Researcher: Which surface of the target does the binder cover?

Modeller: The target is a Nudix hydrolase domain-containing protein. The binder, a helical minibinder of 64 residues, covers an exposed strand, the loop leading into it and the side of a neighbouring helix. All structures and binding outcomes here are computed, and none has been checked by experiment.

Researcher: Here is the target sequence: MSTPTLRPAARVITLDEHDRVLLLRYEDEAGGGFWATPGGSLEPGEDYARAAAREVREELGVDDVVLGPQVAIRSSDHLVGGRPVRQVERYYIARIPAAQVRSQDATQPDEIQGWCWWSLPELSASDQSVYPIGLGDLVAAYLTHGAPLRPLQLAG

And here is the starting binder: MSARDEALELLKKIPADNYQARVVREMAENYPSEESLDEGQKEQFDFYVDTLKRVIKKMEEAAQ

The predicted pose of the binder on its target:
């Protein structure tokens, strides 16, 4: 069996002073939409922690973020052009006061359609597509128990 | 000296209520020894050292 090509990404579960979660809005070509945590693929030579910080700067306009613990990892295998790829996403907590997020100062390209702070009750009640799957439960566990000793493995 | 040990030494120079220092201190409490860190956490502590040095430099510049 061939070894899959690694596609690493860093994601940041961004919490404000009221324990709301910041999500970015994206639209697909069909006009449907989804919400996802800030983050993106690592650049060549970048480690996950620096990628996470860079993505927060680019997407949220926040410099000098200090990442908290990694709370989760998601790994999935799929084929790209018939070749095996392993997508690996590491999820970090960062606390950022809501007033510091400056979407108009962000340097991220135009694919992001908006952003919103979501409370845990809103995440639980929503029928919208939110990624990662199980985000509300993950955040609730973190707020209740703190960081796990080992990152939780999210369903592929 | 590990990055975790270096970060702890730098924390001694920063007020306890500083935002960056609070996060790094909580991380050090969650992972109380070098042996408790995986490679990603070692990378985080390396980045914390860079961050704390910037905080200290800004504090020293503000005191002039």
């Amino acid at each position: 069996m061939s070894t899959p090509t690694l596609r690493p990404a860093a994601r940041v579960i961004t919490l404000d002073e009221h324990d709301r979660v910041l999500l970015l809005r994206y639209e697909d070509e069909a006009g449907g939409g989804f919400w996802a945590t800030p983050g993106g693929s690592l650049e060549p030579g970048e480690d996950y922690a620096r990628a996470a910080a860079r993505e927060v700067r680019e997407e949220l306009g926040v410099d000098d973020v200090v990442l908290g613990p990694q709370v989760a990892i998601r790994s999935s295998d799929h084929l790209v052009g018939g070749r095996p790829v392993r997508q690996v996403e590491r999820y970090y907590i960062a606390r950022i006061p809501a007033a510091q997020v400056r979407s108009q100062d962000a340097t991220q390209p135009d694919e992001i359609q908006g952003w919103c702070w979501w409370s845990l009750p809103e995440l639980s009640a929503s029928d919208q597509s939110v990624y990662p799957i199980g985000l509300g439960d993950l955040v609730a566990a973190y707020l209740t128990h703190g960081a796990p000793l080992r990152p939780l493995q999210l369903a592929g | 000296m590990s990055a975790r040990d270096e970060a702890l030494e730098l924390l001694k120079k920063i007020p306890a209520d500083n935002y960056q220092a609070r996060v790094v201190r909580e991380m050090a409490e969650n992972y109380p020894s070098e042996e408790s860190l995986d490679e990603g956490q070692k990378e985080q502590f390396d980045f914390y050292v860079d961050t704390l040095k910037r905080v200290i430099k800004k504090m020293e510049e503000a005191a002039q």

The first round puts alanine in place of the binder's Tyr31. What happens?

Modeller: Tyr31, in a loop, rests against target Leu149 and hydrogen-bonds to the backbone of target Pro148. The mutation is predicted to destabilize the complex severely, leaving no reliable placement for the binder. Alanine has neither ring nor hydroxyl, so an anchor for this design is probably lost.

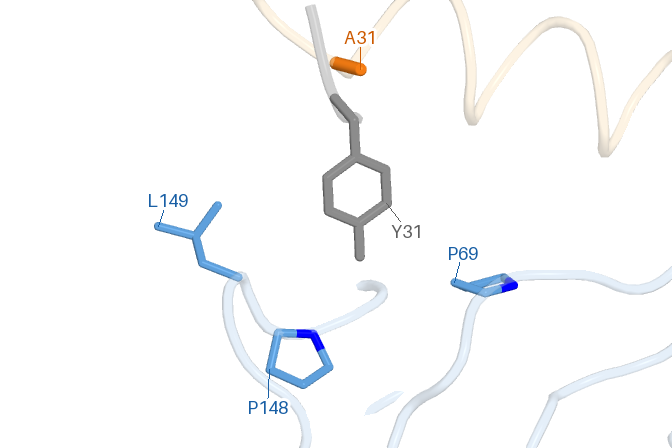
Alanine in place of Tyr31 near target Pro69, Pro148 and Leu149, with the old side chain gray, the new one orange and target residues blue. Only one of the repeated predictions is pictured each time, with dashes for its possible hydrogen bonds; the text counts only contacts that most of the models share.

Researcher: What about alanine for Val24, serine for Glu43 and tryptophan for Phe47 in the binder?

Modeller: Val24, in the second helix, grazes target Val66. In the third helix, Glu43 lies against the like-charged target Asp47, and Phe47 against target Arg50 and Ala53. Together the mutations are expected to reduce affinity sharply. The binding geometry becomes uncertain. Tryptophan may be too bulky, but no single change can be blamed.

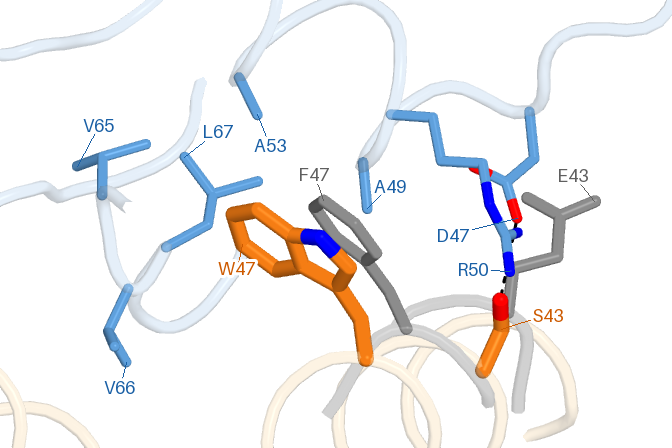
Tryptophan in place of Phe47 and serine in place of Glu43, near target Asp47, Arg50 and Ala53.

Researcher: And tryptophan in place of the binder's Met27?

Modeller: Met27 reaches from the second helix to target Gly68 and Pro69. This is predicted to destabilize the complex greatly, and no dependable arrangement emerges. A large, rigid ring probably cannot settle against the strand as flexible methionine does.

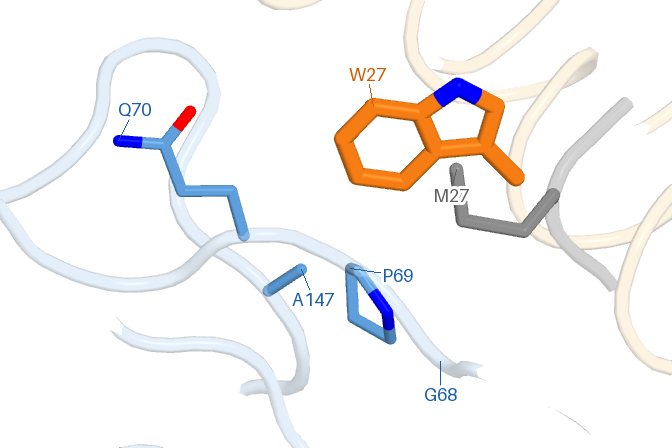
Tryptophan in place of Met27, near target Gly68, Pro69 and Gln70.

Researcher: How does tyrosine do in place of the binder's Phe47?

Modeller: From phenylalanine, with its contacts to target Arg50 and Ala53, expected affinity is about unchanged. Tyrosine meets target Ala49 and Ala53, and the backbone of binder Ser36 gains a hydrogen bond to target Arg150. The hydroxyl seems tolerated without helping, so the starting design remains the running best.

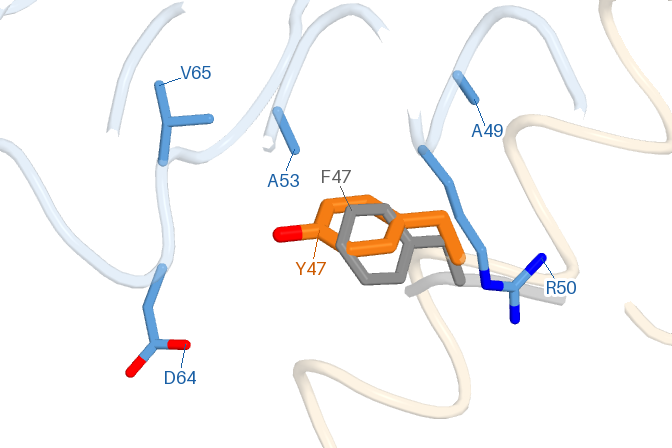
Tyrosine in place of Phe47, near target Ala49, Arg50 and Ala53.

Researcher: Suppose the binder takes glutamine for Lys13, serine for Asn18 and leucine for Phe47.

Modeller: Lys13, in the first helix, and Asn18, in a loop, make no lasting target contact, while Phe47 lies on the target helix. The combination is predicted to stabilize the complex and becomes the running best. Gln13 and Ser18 stay clear of the target, and Leu47 meets target Ala49 and Arg50. Binder Thr51 gains contact with target Asp64, although binder Met27 leaves target Gly68 and binder Asp46 loses its salt bridge to target Arg50. Leucine may fit the helix better, but its contribution is not isolated.

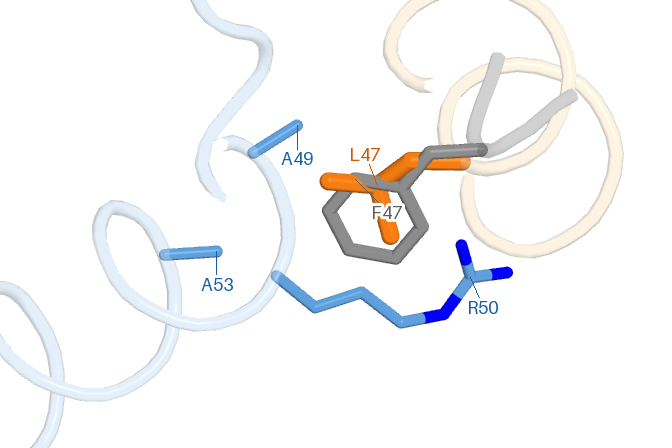
Leucine in place of Phe47, beside target Ala49, Arg50 and Ala53.

Researcher: What comes of glutamate for Gln20, isoleucine for Glu43 and glutamate for Asp46 in that binder?

Modeller: Gln20, in the second helix, rests on target Val66. Glu43 adjoins target Asp47, and Asp46, in the third helix, only brushes target Arg50. The set is expected to reduce affinity greatly. Glu20 hardly reaches target Val66, Ile43 contacts target Asp47 and Arg50, and binder Glu26 meets target Pro69. Glu46 forms a salt bridge with target Arg50, but binder Asp50 loses its own. That exchange may bring no net gain, and the weaker valine contact may add a cost.

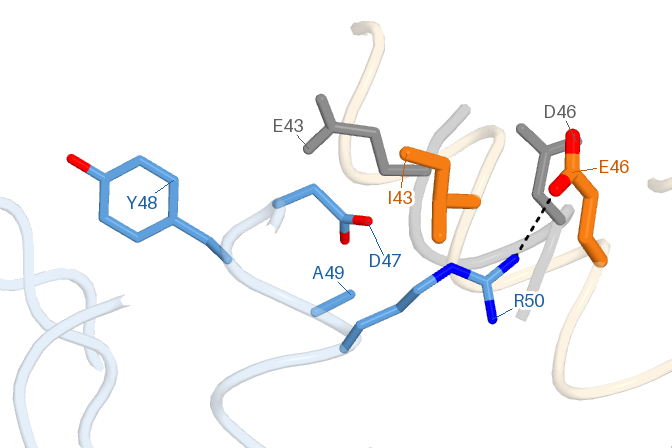
Isoleucine in place of Glu43 and glutamate in place of Asp46, near target Asp47 and Arg50.

Researcher: And glutamine alone in place of the binder's Asp46?

Modeller: The aspartate has just that glancing contact with target Arg50. Replacing it is predicted to destabilize the complex. Glutamine touches the arginine just as lightly, so the loss may come from removing a negative charge near a positive one.

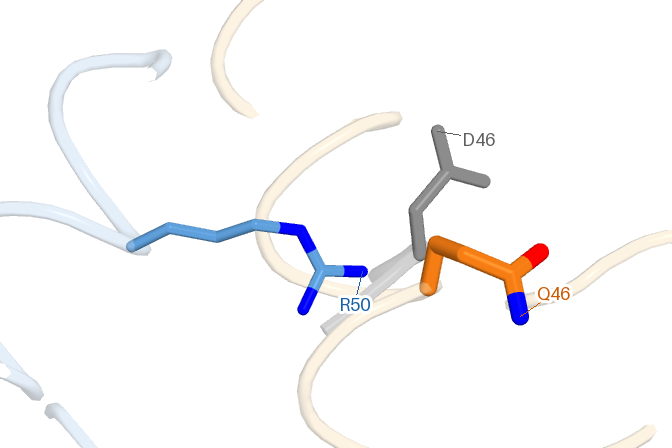
Glutamine in place of Asp46, near target Arg50.

Researcher: What does glutamine do in place of the binder's Glu26?

Modeller: Glu26, in the second helix, grazes target Tyr142. A large drop in affinity is expected. Glutamine keeps no consistent target contact. The charge may matter, but losing so faint a touch does not explain the size of the effect.

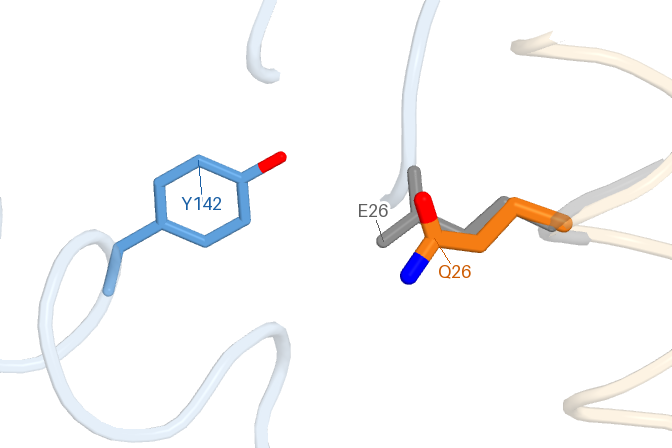
Glutamine in place of Glu26, near target Tyr142.

Researcher: How about leucine in place of the binder's Gln44?

Modeller: Gln44, in the third helix, hydrogen-bonds to the backbone of target Gly68 and leans on target Tyr92. Predicted stability stays about level, so glutamine is retained. Leucine touches target Ala49, Leu67 and Tyr92, and that nonpolar contact plausibly offsets the missing hydrogen bond.

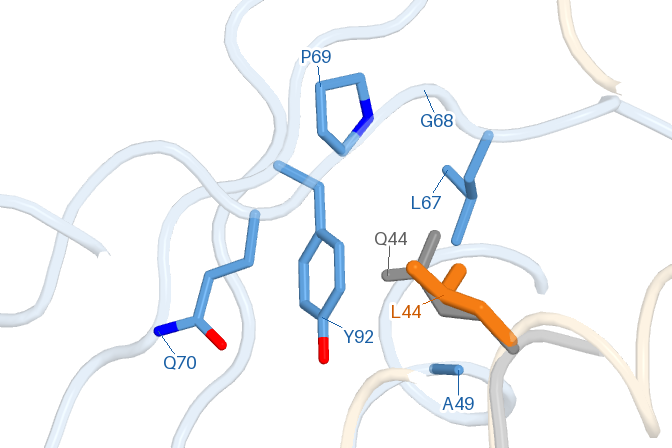
Leucine in place of Gln44, among target Ala49, Leu67, Gly68 and Tyr92.

Researcher: This round gives the binder lysine for Tyr19, aspartate for Ser33 and phenylalanine for Leu47. What follows?

Modeller: Tyr19, in the second helix, lies against target Pro97. Ser33, in a loop, stays off the target, and Leu47 meets target Ala49 and Arg50. The trio is predicted to destabilize the complex. Lys19 contacts target Val66 and hydrogen-bonds to the backbone of target Arg95, Asp33 stays clear, and Phe47 also reaches target Ala53. Binder Tyr31 and Gln44 gain contacts, but binder Tyr48 leaves target Val66 and binder Thr51 leaves target Asp64. Those losses may outweigh the gains, though the mutations cannot be judged separately.

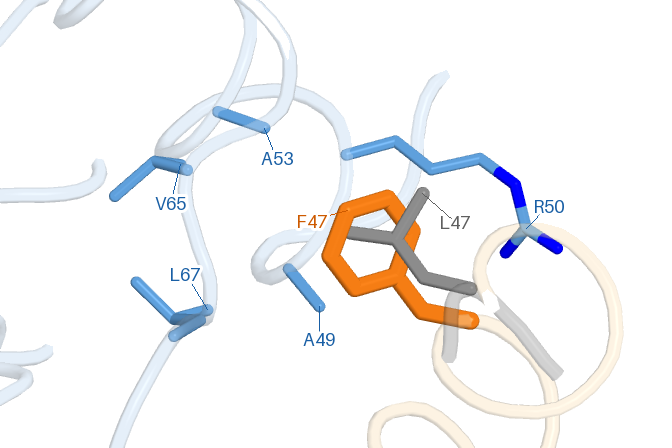
Phenylalanine in place of Leu47, near target Ala49, Arg50 and Ala53.

Researcher: And leucine in place of the binder's Tyr19?

Modeller: Giving up the ring that rests on target Pro97 is expected to enhance affinity, and leucine joins the running best. It lies against target Arg95. A compact hydrophobic group may suit the nonpolar stem of that arginine.

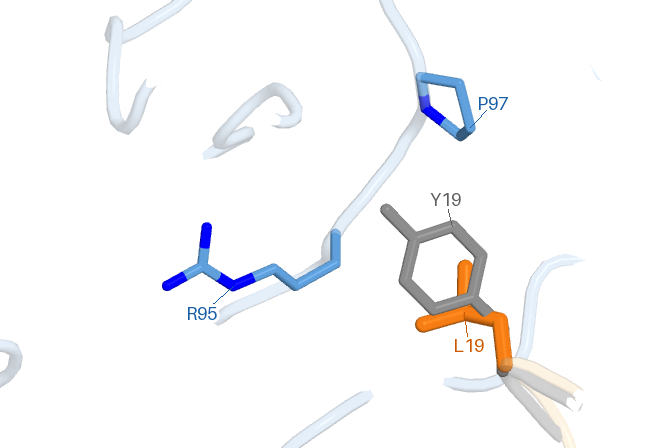
Leucine in place of Tyr19, beside target Arg95 and Pro97.

Researcher: What about histidine in place of the binder's Met27?

Modeller: Methionine now contacts target Pro69. The swap is predicted to destabilize the complex. Histidine still touches the proline, but as with tryptophan, a stiff ring probably fits less well than a pliable, nonpolar chain.

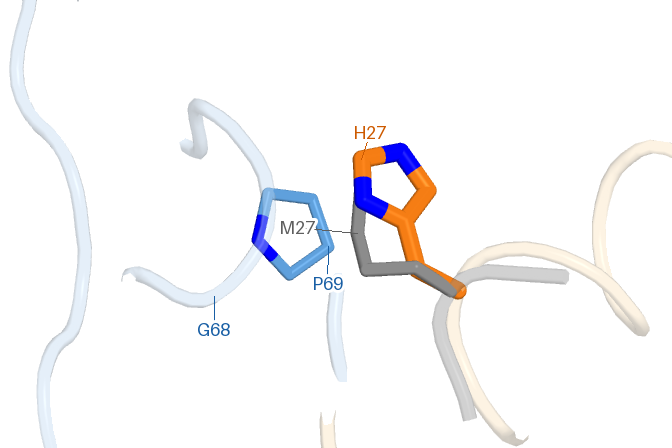
Histidine in place of Met27, beside target Gly68 and Pro69.

Researcher: How does tyrosine fare in place of the binder's Lys58?

Modeller: Lys58, late in the third helix, forms a salt bridge with target Asp64. The mutation is expected to reduce affinity sharply. Tyrosine finds no lasting partner on the target, which suggests that this particular design leans on the charge pair.

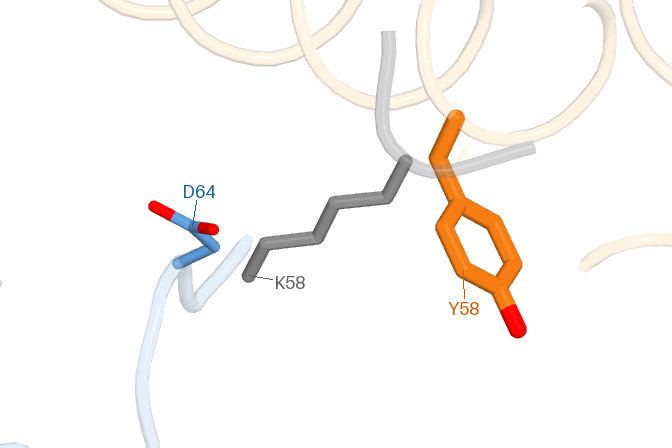
Tyrosine in place of Lys58, near target Asp64.

Researcher: And isoleucine for Glu43, serine for Asp46 and isoleucine for Lys58 in the binder?

Modeller: The old residues respectively adjoin target Asp47, skim target Arg50 and pair with target Asp64. These mutations are predicted to destabilize the complex severely, and the binder's position becomes unreliable. Removing the charges at 46 and 58 could contribute, since each single replacement has been unfavorable.

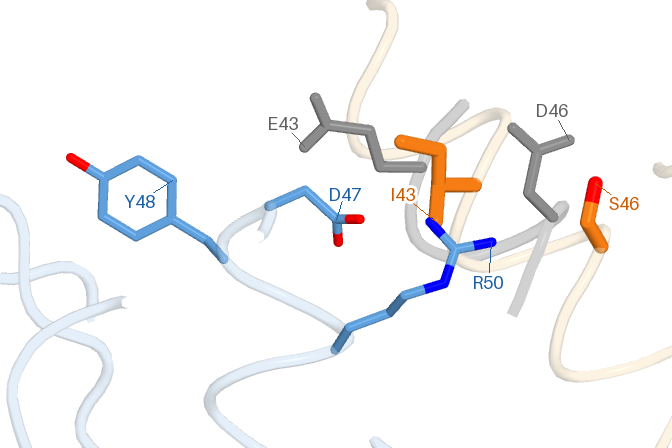
Isoleucine in place of Glu43 and serine in place of Asp46, near target Asp47, Tyr48 and Arg50.

Researcher: What happens with asparagine in place of the binder's Tyr48?

Modeller: Tyr48, in the third helix, covers target Val66 and Leu67 and hydrogen-bonds to the Leu67 backbone. Asparagine is predicted to stabilize the complex and enters the running best. It keeps the hydrogen bond and the valine contact. Binder Leu19 now also reaches target Glu17 and Ile96, and binder Gln20 hydrogen-bonds to the backbone of target Asp64. The smaller side chain may let the second helix settle closer.

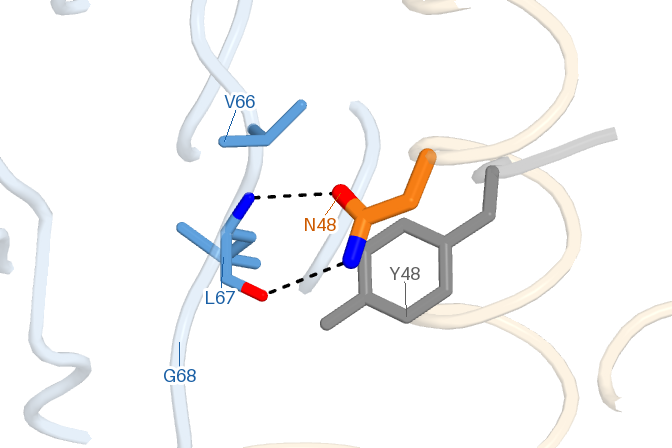
Asparagine in place of Tyr48, beside target Val66, Leu67 and Gly68.

Researcher: And threonine in place of the binder's Ser2?

Modeller: Ser2 sits at the chain's start, off the interface. Expected affinity is essentially the same, and serine stays. Threonine makes no regular target contact either, which probably explains the indifference.

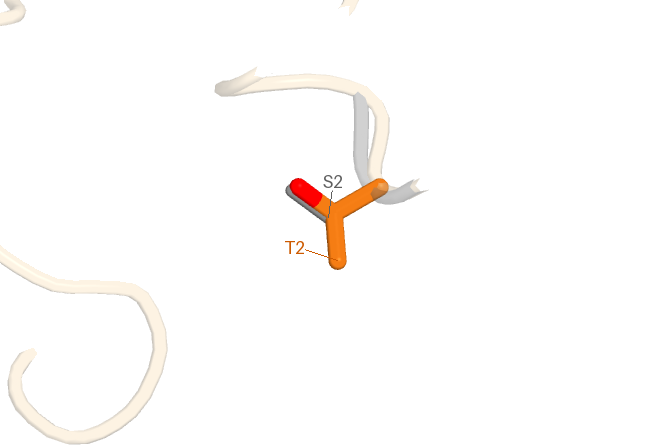
Threonine in place of Ser2, with no target residue close enough to show.

Researcher: What does tyrosine in place of the binder's Lys58 do with Asn48 present?

Modeller: Lys58 still pairs with target Asp64. This time predicted stability hardly moves, and the mutation is not kept. Tyrosine again stays off the target, and binder Thr51 loses contact with target Val65 and Val66. Binder Glu26 trades target Pro69 for a salt bridge with target Arg95, while binder Asn30 meets that proline and hydrogen-bonds to the backbone of target Ala147. These gains may compensate, so the lysine's value appears to depend on the surrounding design.

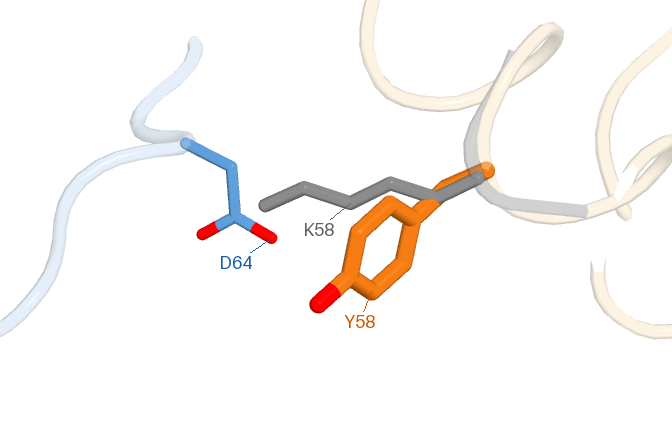
Tyrosine in place of Lys58 in the Asn48 binder, near target Asp64.

Researcher: And lysine in place of the binder's Leu47?

Modeller: Leucine now touches target Ala49, Arg50, Ala53 and Leu67. Affinity is expected to stay much the same, so leucine remains. Lysine keeps the helix contacts, presumably through its nonpolar stem, and hydrogen-bonds to the backbone of target Val65, which binder Thr51 lets go. Binder Glu26 and Asn30 shift as in the previous round. The gains and losses seem to cancel.

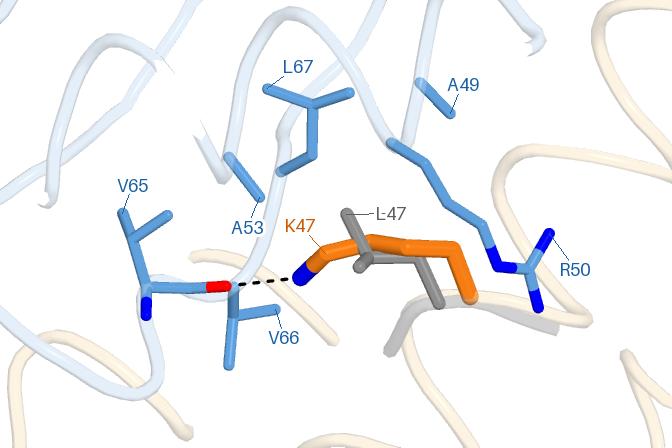
Lysine in place of Leu47, near target Ala49, Arg50, Ala53 and Val65.

Researcher: Which design comes out best overall?

Modeller: The binder carrying Gln13, Ser18, Leu19, Leu47 and Asn48. It is expected to enhance affinity greatly over the start, and its interface is modelled with confidence. Its sequence is: MSARDEALELLKQIPADSLQARVVREMAENYPSEESLDEGQKEQFDLNVDTLKRVIKKMEEAAQ

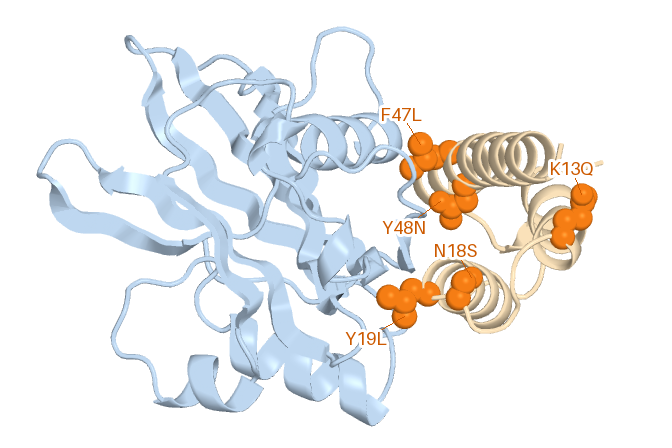
The whole final complex, with the target pale blue, the binder pale orange and side chains that differ from the start as orange spheres.

Researcher: So what does this target want from a binder?

Modeller: The predictions favor modestly sized side chains and hydrogen bonds to the exposed backbone from target Asp63 to Gly68. Binder Gln20, Gln44, Asn48, Thr51 and Arg54 supply those bonds, though leucine serves about as well at 44. Nonpolar contact comes from binder Leu19 around target Arg95 and Pro97, binder Val23 on target Val66, and binder Met27 on target Gly68 and Pro69. Binder position 47 accepts several side chains with nonpolar surface to lay against the target helix.

They also favor keeping the binder's acidic Asp46 and Asp50 near target Arg50, its Glu26 near target Tyr142, and its basic Arg54 and Lys58 near target Asp64, although Lys58 is dispensable once Asn48 is present. In the binder, they argue against rings at 27, alanine at 31 and glutamine at 26 or 46, and they prefer leucine at 19 and asparagine at 48 to the bulkier tyrosines.